# Substitutions in a minibinder against a DUF3320 domain

The target was a DUF3320 domain-containing protein from Pseudomonas viridiflava.

Target sequence: CVLIEIAVDVVRIEGPGHTDELVSHIRDAWGAKRAGSRIQDAVERAIDVAVRQNSVVRDGVWLAMAGAPVVPRDRSQVSSLTLRRAEYLPEAELAEAIVIVVARNFGANRDQVVERVARAIGIRAISASVRERVAAMVEHVVACGRLVDEEGLLKVRE

Starting minibinder, 70 residues: HIKFFEKEAAKGKDDKEFKKKFKELLKEFLKEAENSKNEEEELKVYFKFYLKFRKLYREYQFEKFKKRAQ

Folding the sequences together gives this model.
């Protein structure tokens, strides 16, 4: 169905992302009509079908395209300030942002990474929740081996 | 509608390359939309250009991220 195709194509371009954010993009792609509960339900059903068909991967509130490269992005211009809150920042995107920041600075300590990632994404006032979430993702990226910790200086592995 | 694309494009107005590419894309959209025979064709044209615009905008978002990451 056309709406399912729209959902898949939007997730391919806009993902990874929080379901709420992607639903908004899908509605815009469908024809930019103001959403009522019927439109919201139709979009959510299309996403459910896309997930069942393995065209889109769902993990809790997150939607993504399987195997697609994850690319960080500037969020300073998103239409809703809510979408810049910590809980709307995809973990996979933060992981990529962390690695790029460390690589481009030829190493960085944890405080530098947190501040530079937030700045690079376009967050002007770094809330405690954003700081905590980025810091947690730094530990994840180190634990999975993408970064090495040389006495507090984080560097990209090899 | 053209107003959606113009509103979204304003988010990247600080980038000369993005503005140039958006302007070219908008011209293509308007030409194809004017040639549409009915609402169904207009929506297909809109969806086609919506995807092209979002891809262009994602490239802009990544470039801006990279400039700030240094």
């Amino acid at each position: 169905c056309v709406l399912i195709e729209i959902a898949v194509d939007v997730v391919r371009i806009e993902g990874p992302g929080h379901t709420d954010e992607l639903v908004s993009h899908i509605r815009d792609a469908w024809g930019a009509k103001r959403a009522g509960s019927r439109i919201q339900d139709a979009v959510e059903r299309a996403i459910d079908v896309a997930v069942r068909q393995n065209s889109v991967v769902r993990d809790g509130v997150w939607l993504a395209m399987a195997g697609a490269p994850v690319v960080p992005r500037d969020r300073s211009q998103v239409s809703s300030l809510t979408l810049r809150r910590a809980e709307y920042l995809p973990e996979a995107e933060l992981a990529e942002a962390i690695v790029i920041v460390v690589a481009r600075n030829f190493g960085a300590n944890r405080d530098q990474v947190v501040e530079r990632v937030a700045r690079a994404i376009g967050i002007r006032a770094i809330s405690a929740s954003v700081r905590e979430r980025v810091a947690a993702m730094v530990e994840h990226v180190v634990a999975c081996g993408r970064l090495v910790d040389e006495e507090g200086l984080l560097k990209v592995r090899e | 509608h053209i107003k959606f694309f113009e509103k979204e494009a304003a988010k990247g107005k600080d980038d000369k390359e993005f503005k140039k590419k958006f302007k070219e894309l908008l011209k293509e959209f308007l030409k194809e939309a004017e040639n549409s025979k009915n609402e169904e064709e207009e929506l297909k044209v809109y969806f086609k250009f919506y995807l092209k615009f979002r891809k262009l905008y994602r490239e802009y978002q990544f470039e801006k991220f990279k400039k700030r990451a240094q």

Every structure and binding effect described here was computed, not measured.

The binder lay across the target mainly through its third helix. The earlier part of that helix met target helices bearing Ile6, Asp9, Ile13, Glu14 and Asp28. The later part followed the target loop from Val71 to Asp74 and reached a largely nonpolar patch around Ile100, Ala120 and Ile121. Each mutant was built from, and compared with, the best design so far, called the working design. Substitutions always refer to binder residues.

## R54F + R58K

Binder Arg54 formed a salt bridge with target Glu14. Arg58 lay against target Arg73 and hydrogen-bonded to the backbone of Ile13 and Val71. With R54F + R58K, predicted binding weakened sharply.

Phe54 touched Glu14 but could not pair with its charge. Lys58 bonded to the target backbone at Ile13 and Gly15, giving up Val71. Either lost polar interaction could have mattered.

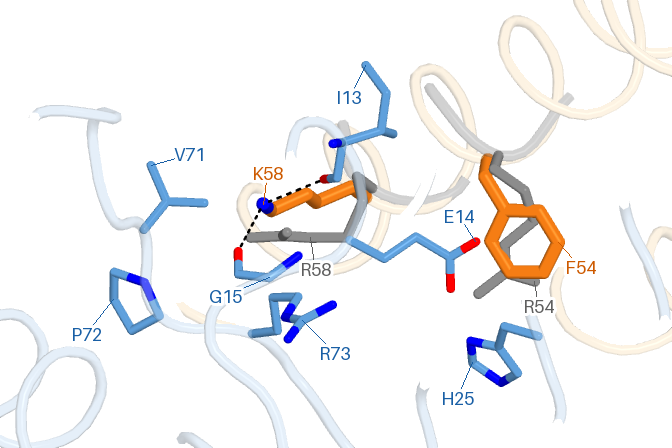
R54F and R58K near target Ile13, Glu14, Val71 and Arg73, with old side chains gray, new ones orange and target residues blue. Dashes in these pictures mark polar contacts in a single prediction; some don't hold up in repeat predictions, and the text doesn't count them.

## R58M + R68M

Binder Arg58 bonded to the target backbone, while Arg68 paired with target Asp74 and rested on Arg119 and Ala120. In this mutant, computed target binding was diminished.

Met58 touched target Ile13, Glu14 and Arg73 without hydrogen bonds, and Met68 kept only the packing. Methionine mimics arginine's long stem but lacks its polar tip, which probably mattered at one or both sites.

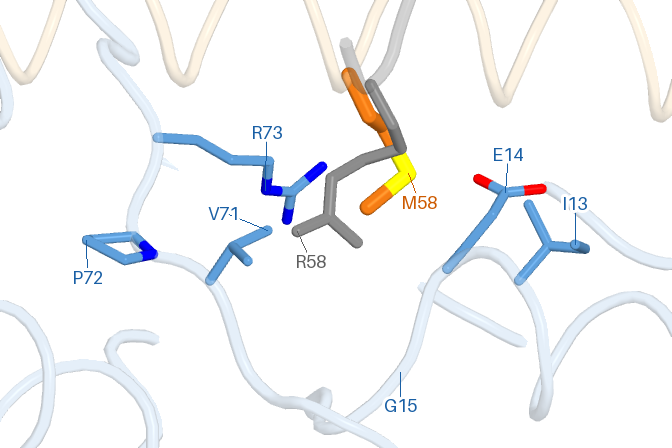
R58M beside target Ile13, Glu14, Val71 and Arg73.

## R58Y + R68E

The same binder arginines were replaced, one bonded to the target backbone and the other to Asp74. The variant was predicted to be the weaker binder.

Tyr58 hydrogen-bonded to target Glu14 in place of the backbone. Glu68 retained only Ala120 and put a negative charge where Asp74 had found a positive partner. Both changes were plausible costs.

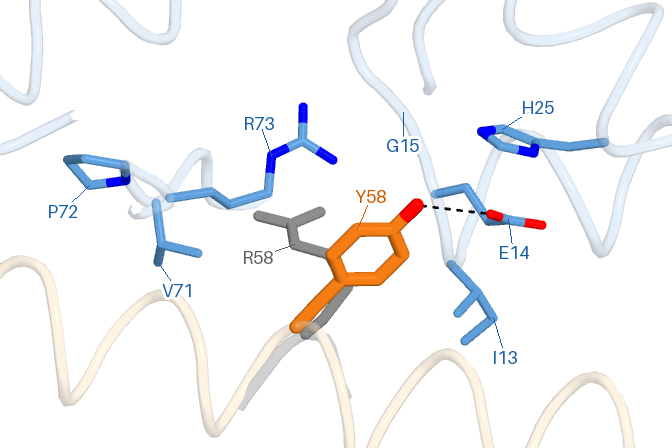
R58Y beside target Ile13, Glu14, Val71 and Arg73.

## K66R + R68M

Binder Lys66 lay against the similarly charged target Arg104, and Arg68 paired with Asp74. With K66R + R68M, modelled binding held steady.

Arg66 made a backbone hydrogen bond with Arg104, and Met68 stayed against target Arg119 and Ala120. The Asp74 salt bridge thus seemed dispensable, casting suspicion on position 58 in the earlier methionine mutant.

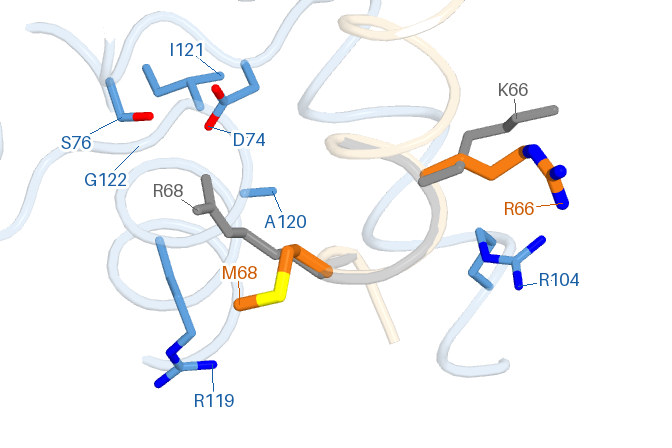
K66R and R68M with target Asp74, Arg104, Arg119 and Ala120.

## F65I + R68I

Binder Phe65 nestled among target Pro72, Arg73, Ala97, Ile100, Ala120 and Ile121, near the Arg68 salt bridge to Asp74. Predicted target binding was preserved in this mutant.

The smaller Ile65 reached Pro72, Arg73, Asp74 and Ala120, while Ile68 rested on Arg119 and Ala120. Binder Arg58 gained a salt bridge with target Glu14, perhaps offsetting the lost contacts.

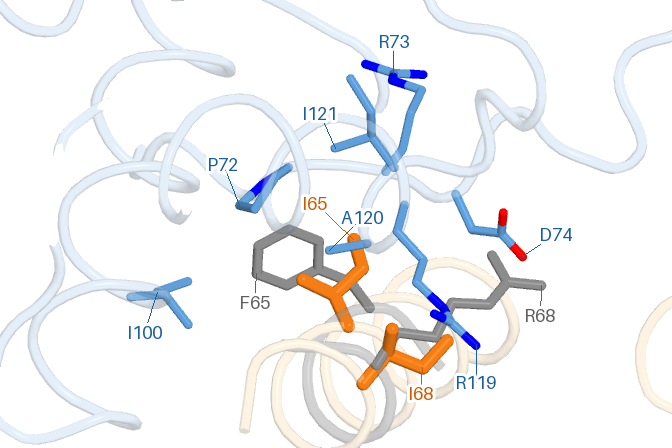
F65I and R68I with target Pro72, Asp74, Ile100 and Ala120.

## L51Q + F65L

Binder Leu51 touched target Asp9 and Ile13, and Phe65 occupied the nonpolar patch. This variant was expected to bind more weakly than the working design.

Gln51 kept only Ile13, while Leu65 kept all of phenylalanine's partners except Ala97. A polar amide may have suited Ile13 poorly, or leucine may have fitted the patch less well.

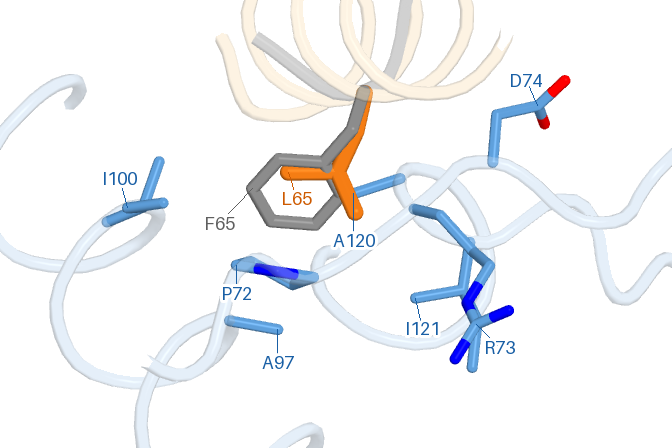
F65L among target Pro72, Ala97, Ile100 and Ile121.

## K64P + R68K

Binder Lys64 touched target Asp74, the salt-bridge partner of Arg68. With K64P + R68K, computed binding fell steeply.

Pro64 still touched Asp74 and Lys68 kept the salt bridge, so local contacts explained little. Distant ones disappeared, including binder Phe4 with target Asp28. Proline lacks the backbone NH that a helix uses, and may have distorted this stretch.

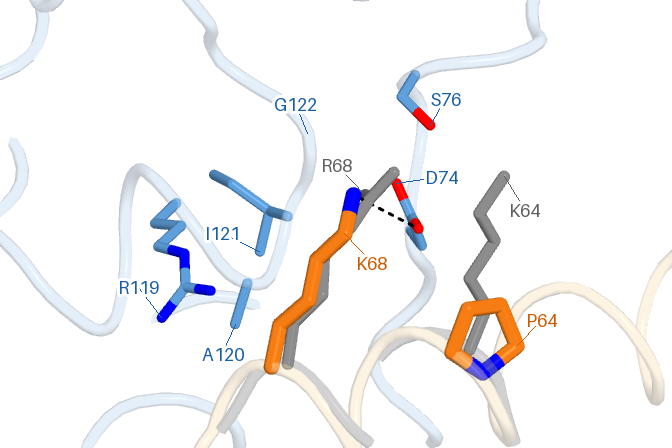
K64P and R68K near target Asp74 and Ala120.

## L43Q + F47I

Early in the third helix, binder Leu43 only grazed target Trp30, while Phe47 lay on Ile6, Asp9 and Ala29. Predicted target binding was enhanced, and this mutant became the working design.

Gln43 hydrogen-bonded to the Trp30 backbone, which leucine's side chain cannot do, and Ile47 touched only Ile6. Farther along, binder Lys55 met target Ile13, Arg58 exchanged its Ile13 backbone bond for one to Pro72, and Arg68 bonded to the Ala120 backbone. The new amide and a slight reseating of the helix might both have helped.

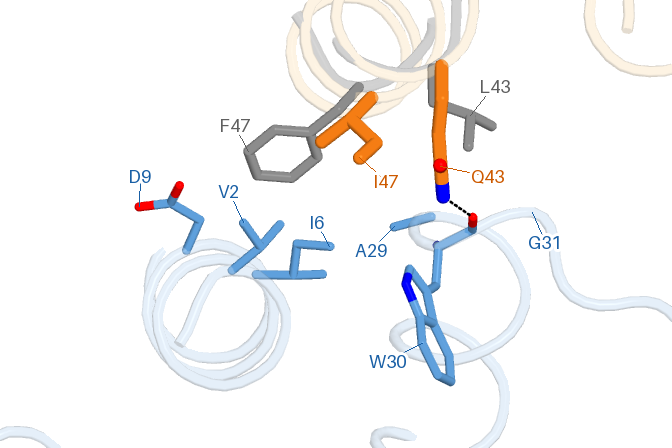
L43Q and F47I near target Ile6, Asp9, Ala29 and Trp30.

## F62A + A69L

Binder Phe62 covered target Val71, Pro72 and Ile100, and the backbone of Ala69 bonded to Asn105. The variant was predicted to be neither stronger nor weaker than the working design.

Ala62 made only marginal contact, whereas Leu69 reached target Arg104 and Ala120. Binder Arg58 also paired with target Glu93. Either the ring contributed little or these gains masked its removal.

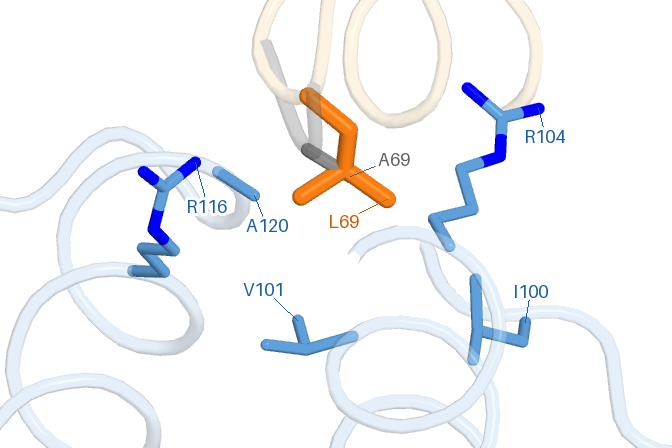
A69L beside target Ile100, Arg104 and Ala120.

## K11H + A69V

Binder Lys11, in the first helix, touched target Gln77, and Ala69 bonded through its backbone to Asn105. With K11H + A69V, expected binding stayed level.

His11 scarcely reached Gln77, while Val69 settled against target Val101 and Arg104. Position 69 apparently had room for a larger nonpolar group, with no net benefit in this pair.

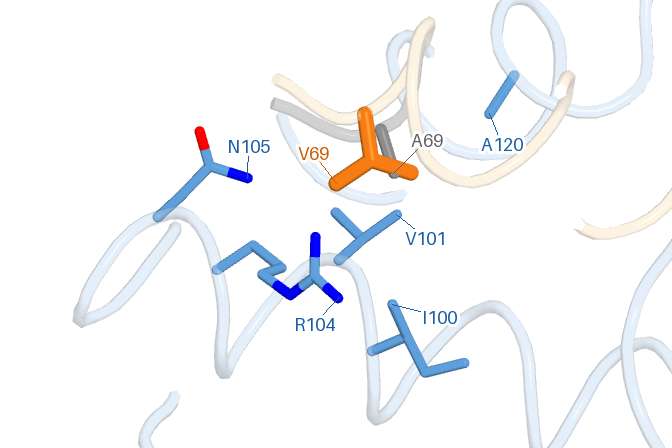
A69V beside target Val101, Arg104 and Asn105.

## R54W + F65L

Binder Arg54 paired with target Glu14, and Phe65 sat in the patch around Ile100. Modelled target binding was greatly diminished in this mutant.

Trp54 touched target Ile13, Glu14 and His25 and hydrogen-bonded to Glu14, but the salt bridge was gone. Leu65 again missed Ala97. Both aromatic replacements of Arg54 had now accompanied large predicted losses, suggesting that charge mattered more than bulk, although neither was tested alone.

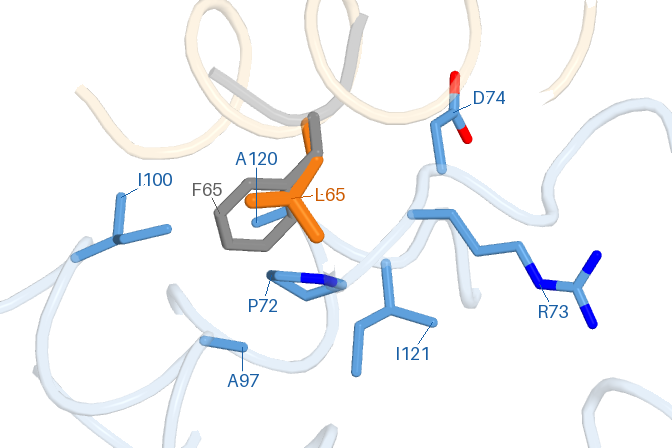
F65L with target Pro72, Ala97, Ile100 and Ala120.

## Y46N + K64S

Binder Tyr46 bonded to the target's Asp28 backbone and touched Ala29 and Gly31. In the working design, Lys64 formed a salt bridge with target Asp74. The variant's computed binding was about equal to its parent's.

Asn46 had no lasting target contact, while Ser64 hydrogen-bonded to Asp74. Neither the ring nor the charge appeared essential, which fitted the idea that proline at 64 had posed a backbone problem.

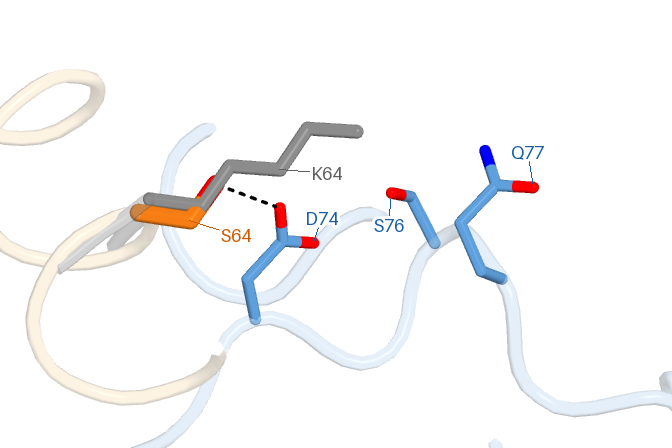
K64S near target Asp74, Ser76 and Gln77.

## F62M + K66Y

Binder Phe62 contacted target Val71, Pro72 and Ile100, while Lys66 adjoined Arg104. With F62M + K66Y, predicted binding held steady.

Met62 kept only Val71. Tyr66 lay against Ile100 and Arg104, keeping a backbone bond and removing the like-charge pairing. One ring may have made up for the other at Ile100.

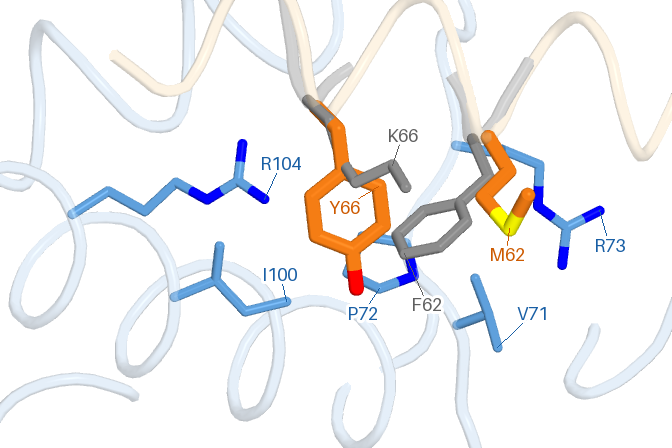
F62M and K66Y with target Val71, Pro72, Ile100 and Arg104.

## R58M + R68H

Binder Arg58 now bonded to the target backbone at Val71 and Pro72, and Arg68 engaged Asp74 and Ala120. This mutant showed diminished target binding in the prediction.

Met58 touched Ile13, Glu14 and Arg73 but made no hydrogen bonds. His68 still contacted Ala120 and hydrogen-bonded to Asp74. Given the earlier tolerance at 68, losing the grip of Arg58 on the loop was the likelier cause.

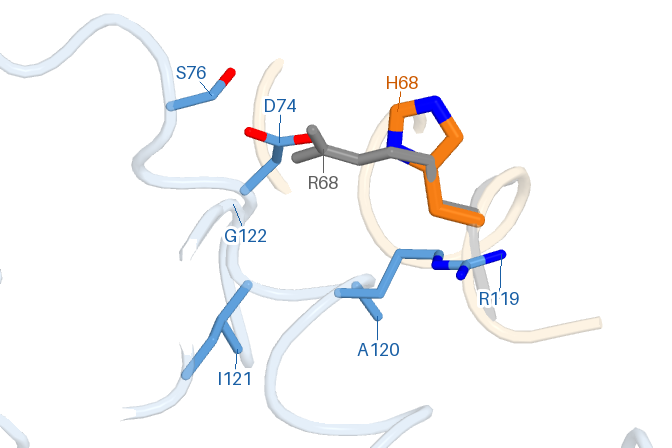
R68H beside target Asp74 and Ala120.

## K55P + R68L

Binder Lys55 rested on target Ile13, while Arg68 bonded to Asp74 and the Ala120 backbone. The variant was modelled as neither the stronger nor the weaker binder.

Pro55 kept the Ile13 contact, and Leu68 stayed against Ala120, again suggesting that nonpolar packing could suffice at 68. The contacts did not reveal why the helix accepted a proline here.

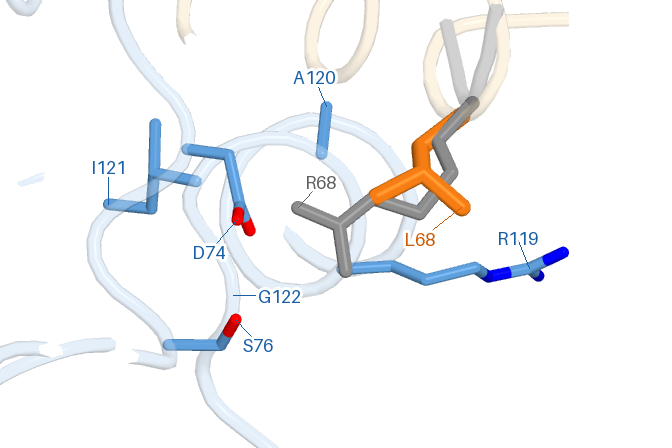
R68L beside target Asp74 and Ala120.

## H1D + K13Y

Binder His1 and Lys13 lay in loops, and neither made lasting contact with the target. With H1D + K13Y, predicted binding improved, and both substitutions joined the working design.

Asp1 just brushed target Lys33 and Arg34, and Tyr13 stayed off the interface. Binder Lys11 gained a bond to the target's Gln77 backbone, and Gln43 settled against Trp30 and Arg34. Attraction between Asp1 and the basic pair was plausible, but the direct contacts were too slight to explain the gain.

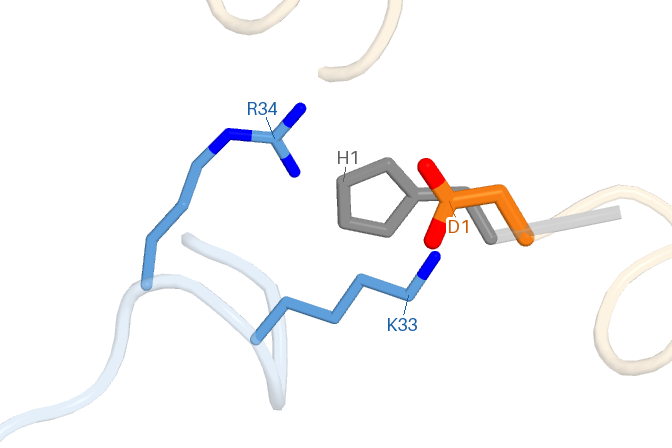
H1D near target Lys33 and Arg34.

## K11N + R58Q

Binder Lys11 bonded to the target backbone at Gln77, and Arg58 did so at Val71 and Pro72. Computed target binding was diminished in this mutant.

Asn11 hardly reached Gln77. Gln58 still touched target Arg73 but bonded to the Ile13 backbone instead of the loop. Both shorter side chains had let go of the loop, and new contacts from binder Tyr13 to target Asp74 and Gln77 apparently did not compensate.

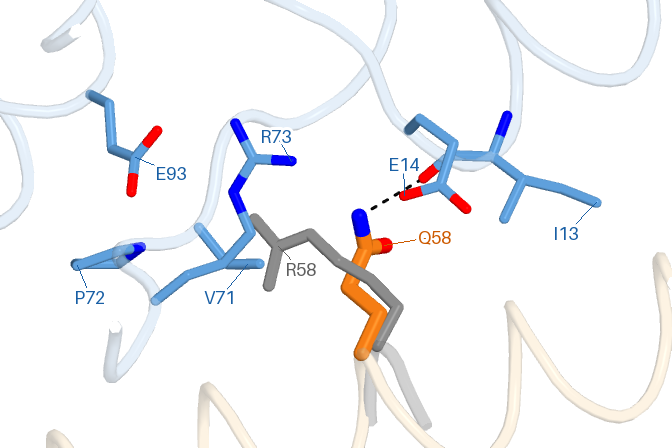
R58Q near target Ile13, Val71, Pro72 and Arg73.

## F4Y + R58F

Binder Phe4 touched target Asp28, and Arg58 held the backbone of Val71 and Pro72. The variant came out as the weaker binder in the prediction.

Tyr4 lost regular contact with the target, and binder Lys11 left Gln77. Phe58 lay against target Glu14 and Arg73 but had no side-chain donor. As with every replacement at 58, the bond to Val71 vanished, a likely contributor to the loss.

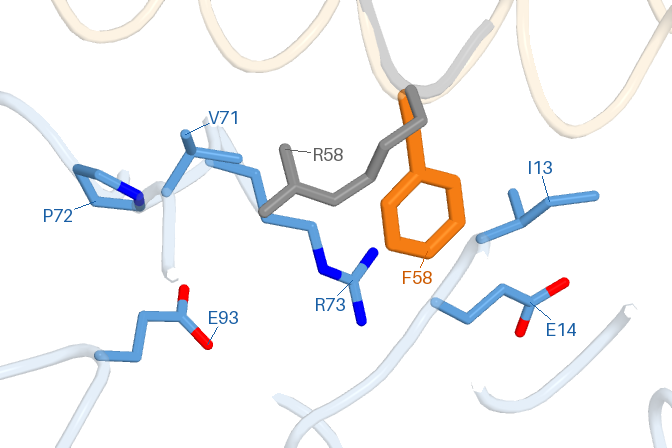
R58F near target Glu14, Val71, Pro72 and Arg73.

## E63S + A69L

Binder Glu63 had no persistent target partner, and the Ala69 backbone bonded to target Asn105. With E63S + A69L, expected binding was essentially unchanged.

Ser63 also stayed clear of the target. Leu69 touched target Val101, Arg104 and Ala120, while binder Lys11 lost its bond to Gln77. Once more, extra packing at 69 seemed to offer little overall.

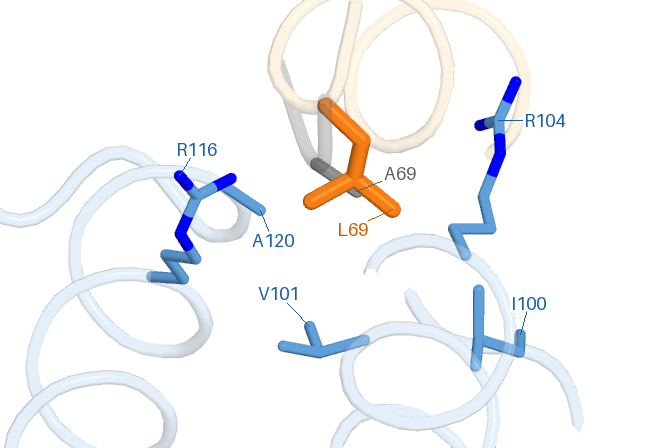
A69L among target Val101, Arg104 and Ala120.

## The final design

The best design carried H1D + K13Y + L43Q + F47I. It was predicted to bind better than the starting design, with a confidently modelled interface.

Final sequence: DIKFFEKEAAKGYDDKEFKKKFKELLKEFLKEAENSKNEEEEQKVYIKFYLKFRKLYREYQFEKFKKRAQ

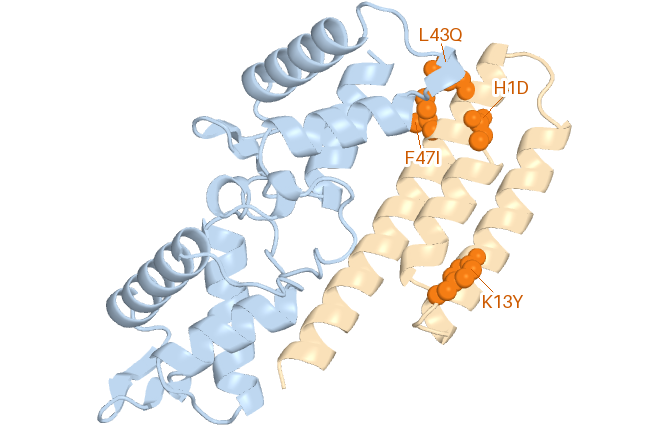
The final complex, with the target pale blue, the binder pale orange and side chains that differ from the start as orange spheres.

## What the target wants from a binder

Substitutions always came in pairs, so preferences at single positions remained inferences. The predictions most consistently favored arginine at binder position 58, a long donor able to reach the target backbone at Val71 and Pro72 despite the nearby charge of Arg73. They also favored Arg54 as a positive partner for target Glu14.

Near target Trp30 and Ile6, they favored a hydrogen-bonding glutamine at 43 together with a compact nonpolar isoleucine at 47. Asp1 and Tyr13 were favored as a pair, for less clear reasons. The patch around target Ile100 and Ala120 accepted phenylalanine or isoleucine at 65, whereas leucine appeared only in weaker mutants. Binder Tyr50, bonded to the target's His25 backbone, and Gln61, bonded to that of Asp74, also carried the interface but were never varied.

Positions 46, 55, 62, 66, 68 and 69 tolerated change, and added packing there brought no net predicted gain. The predictions argued against replacing Arg58, putting an aromatic ring at 54 or introducing proline at 64, and more tentatively against glutamine at 51.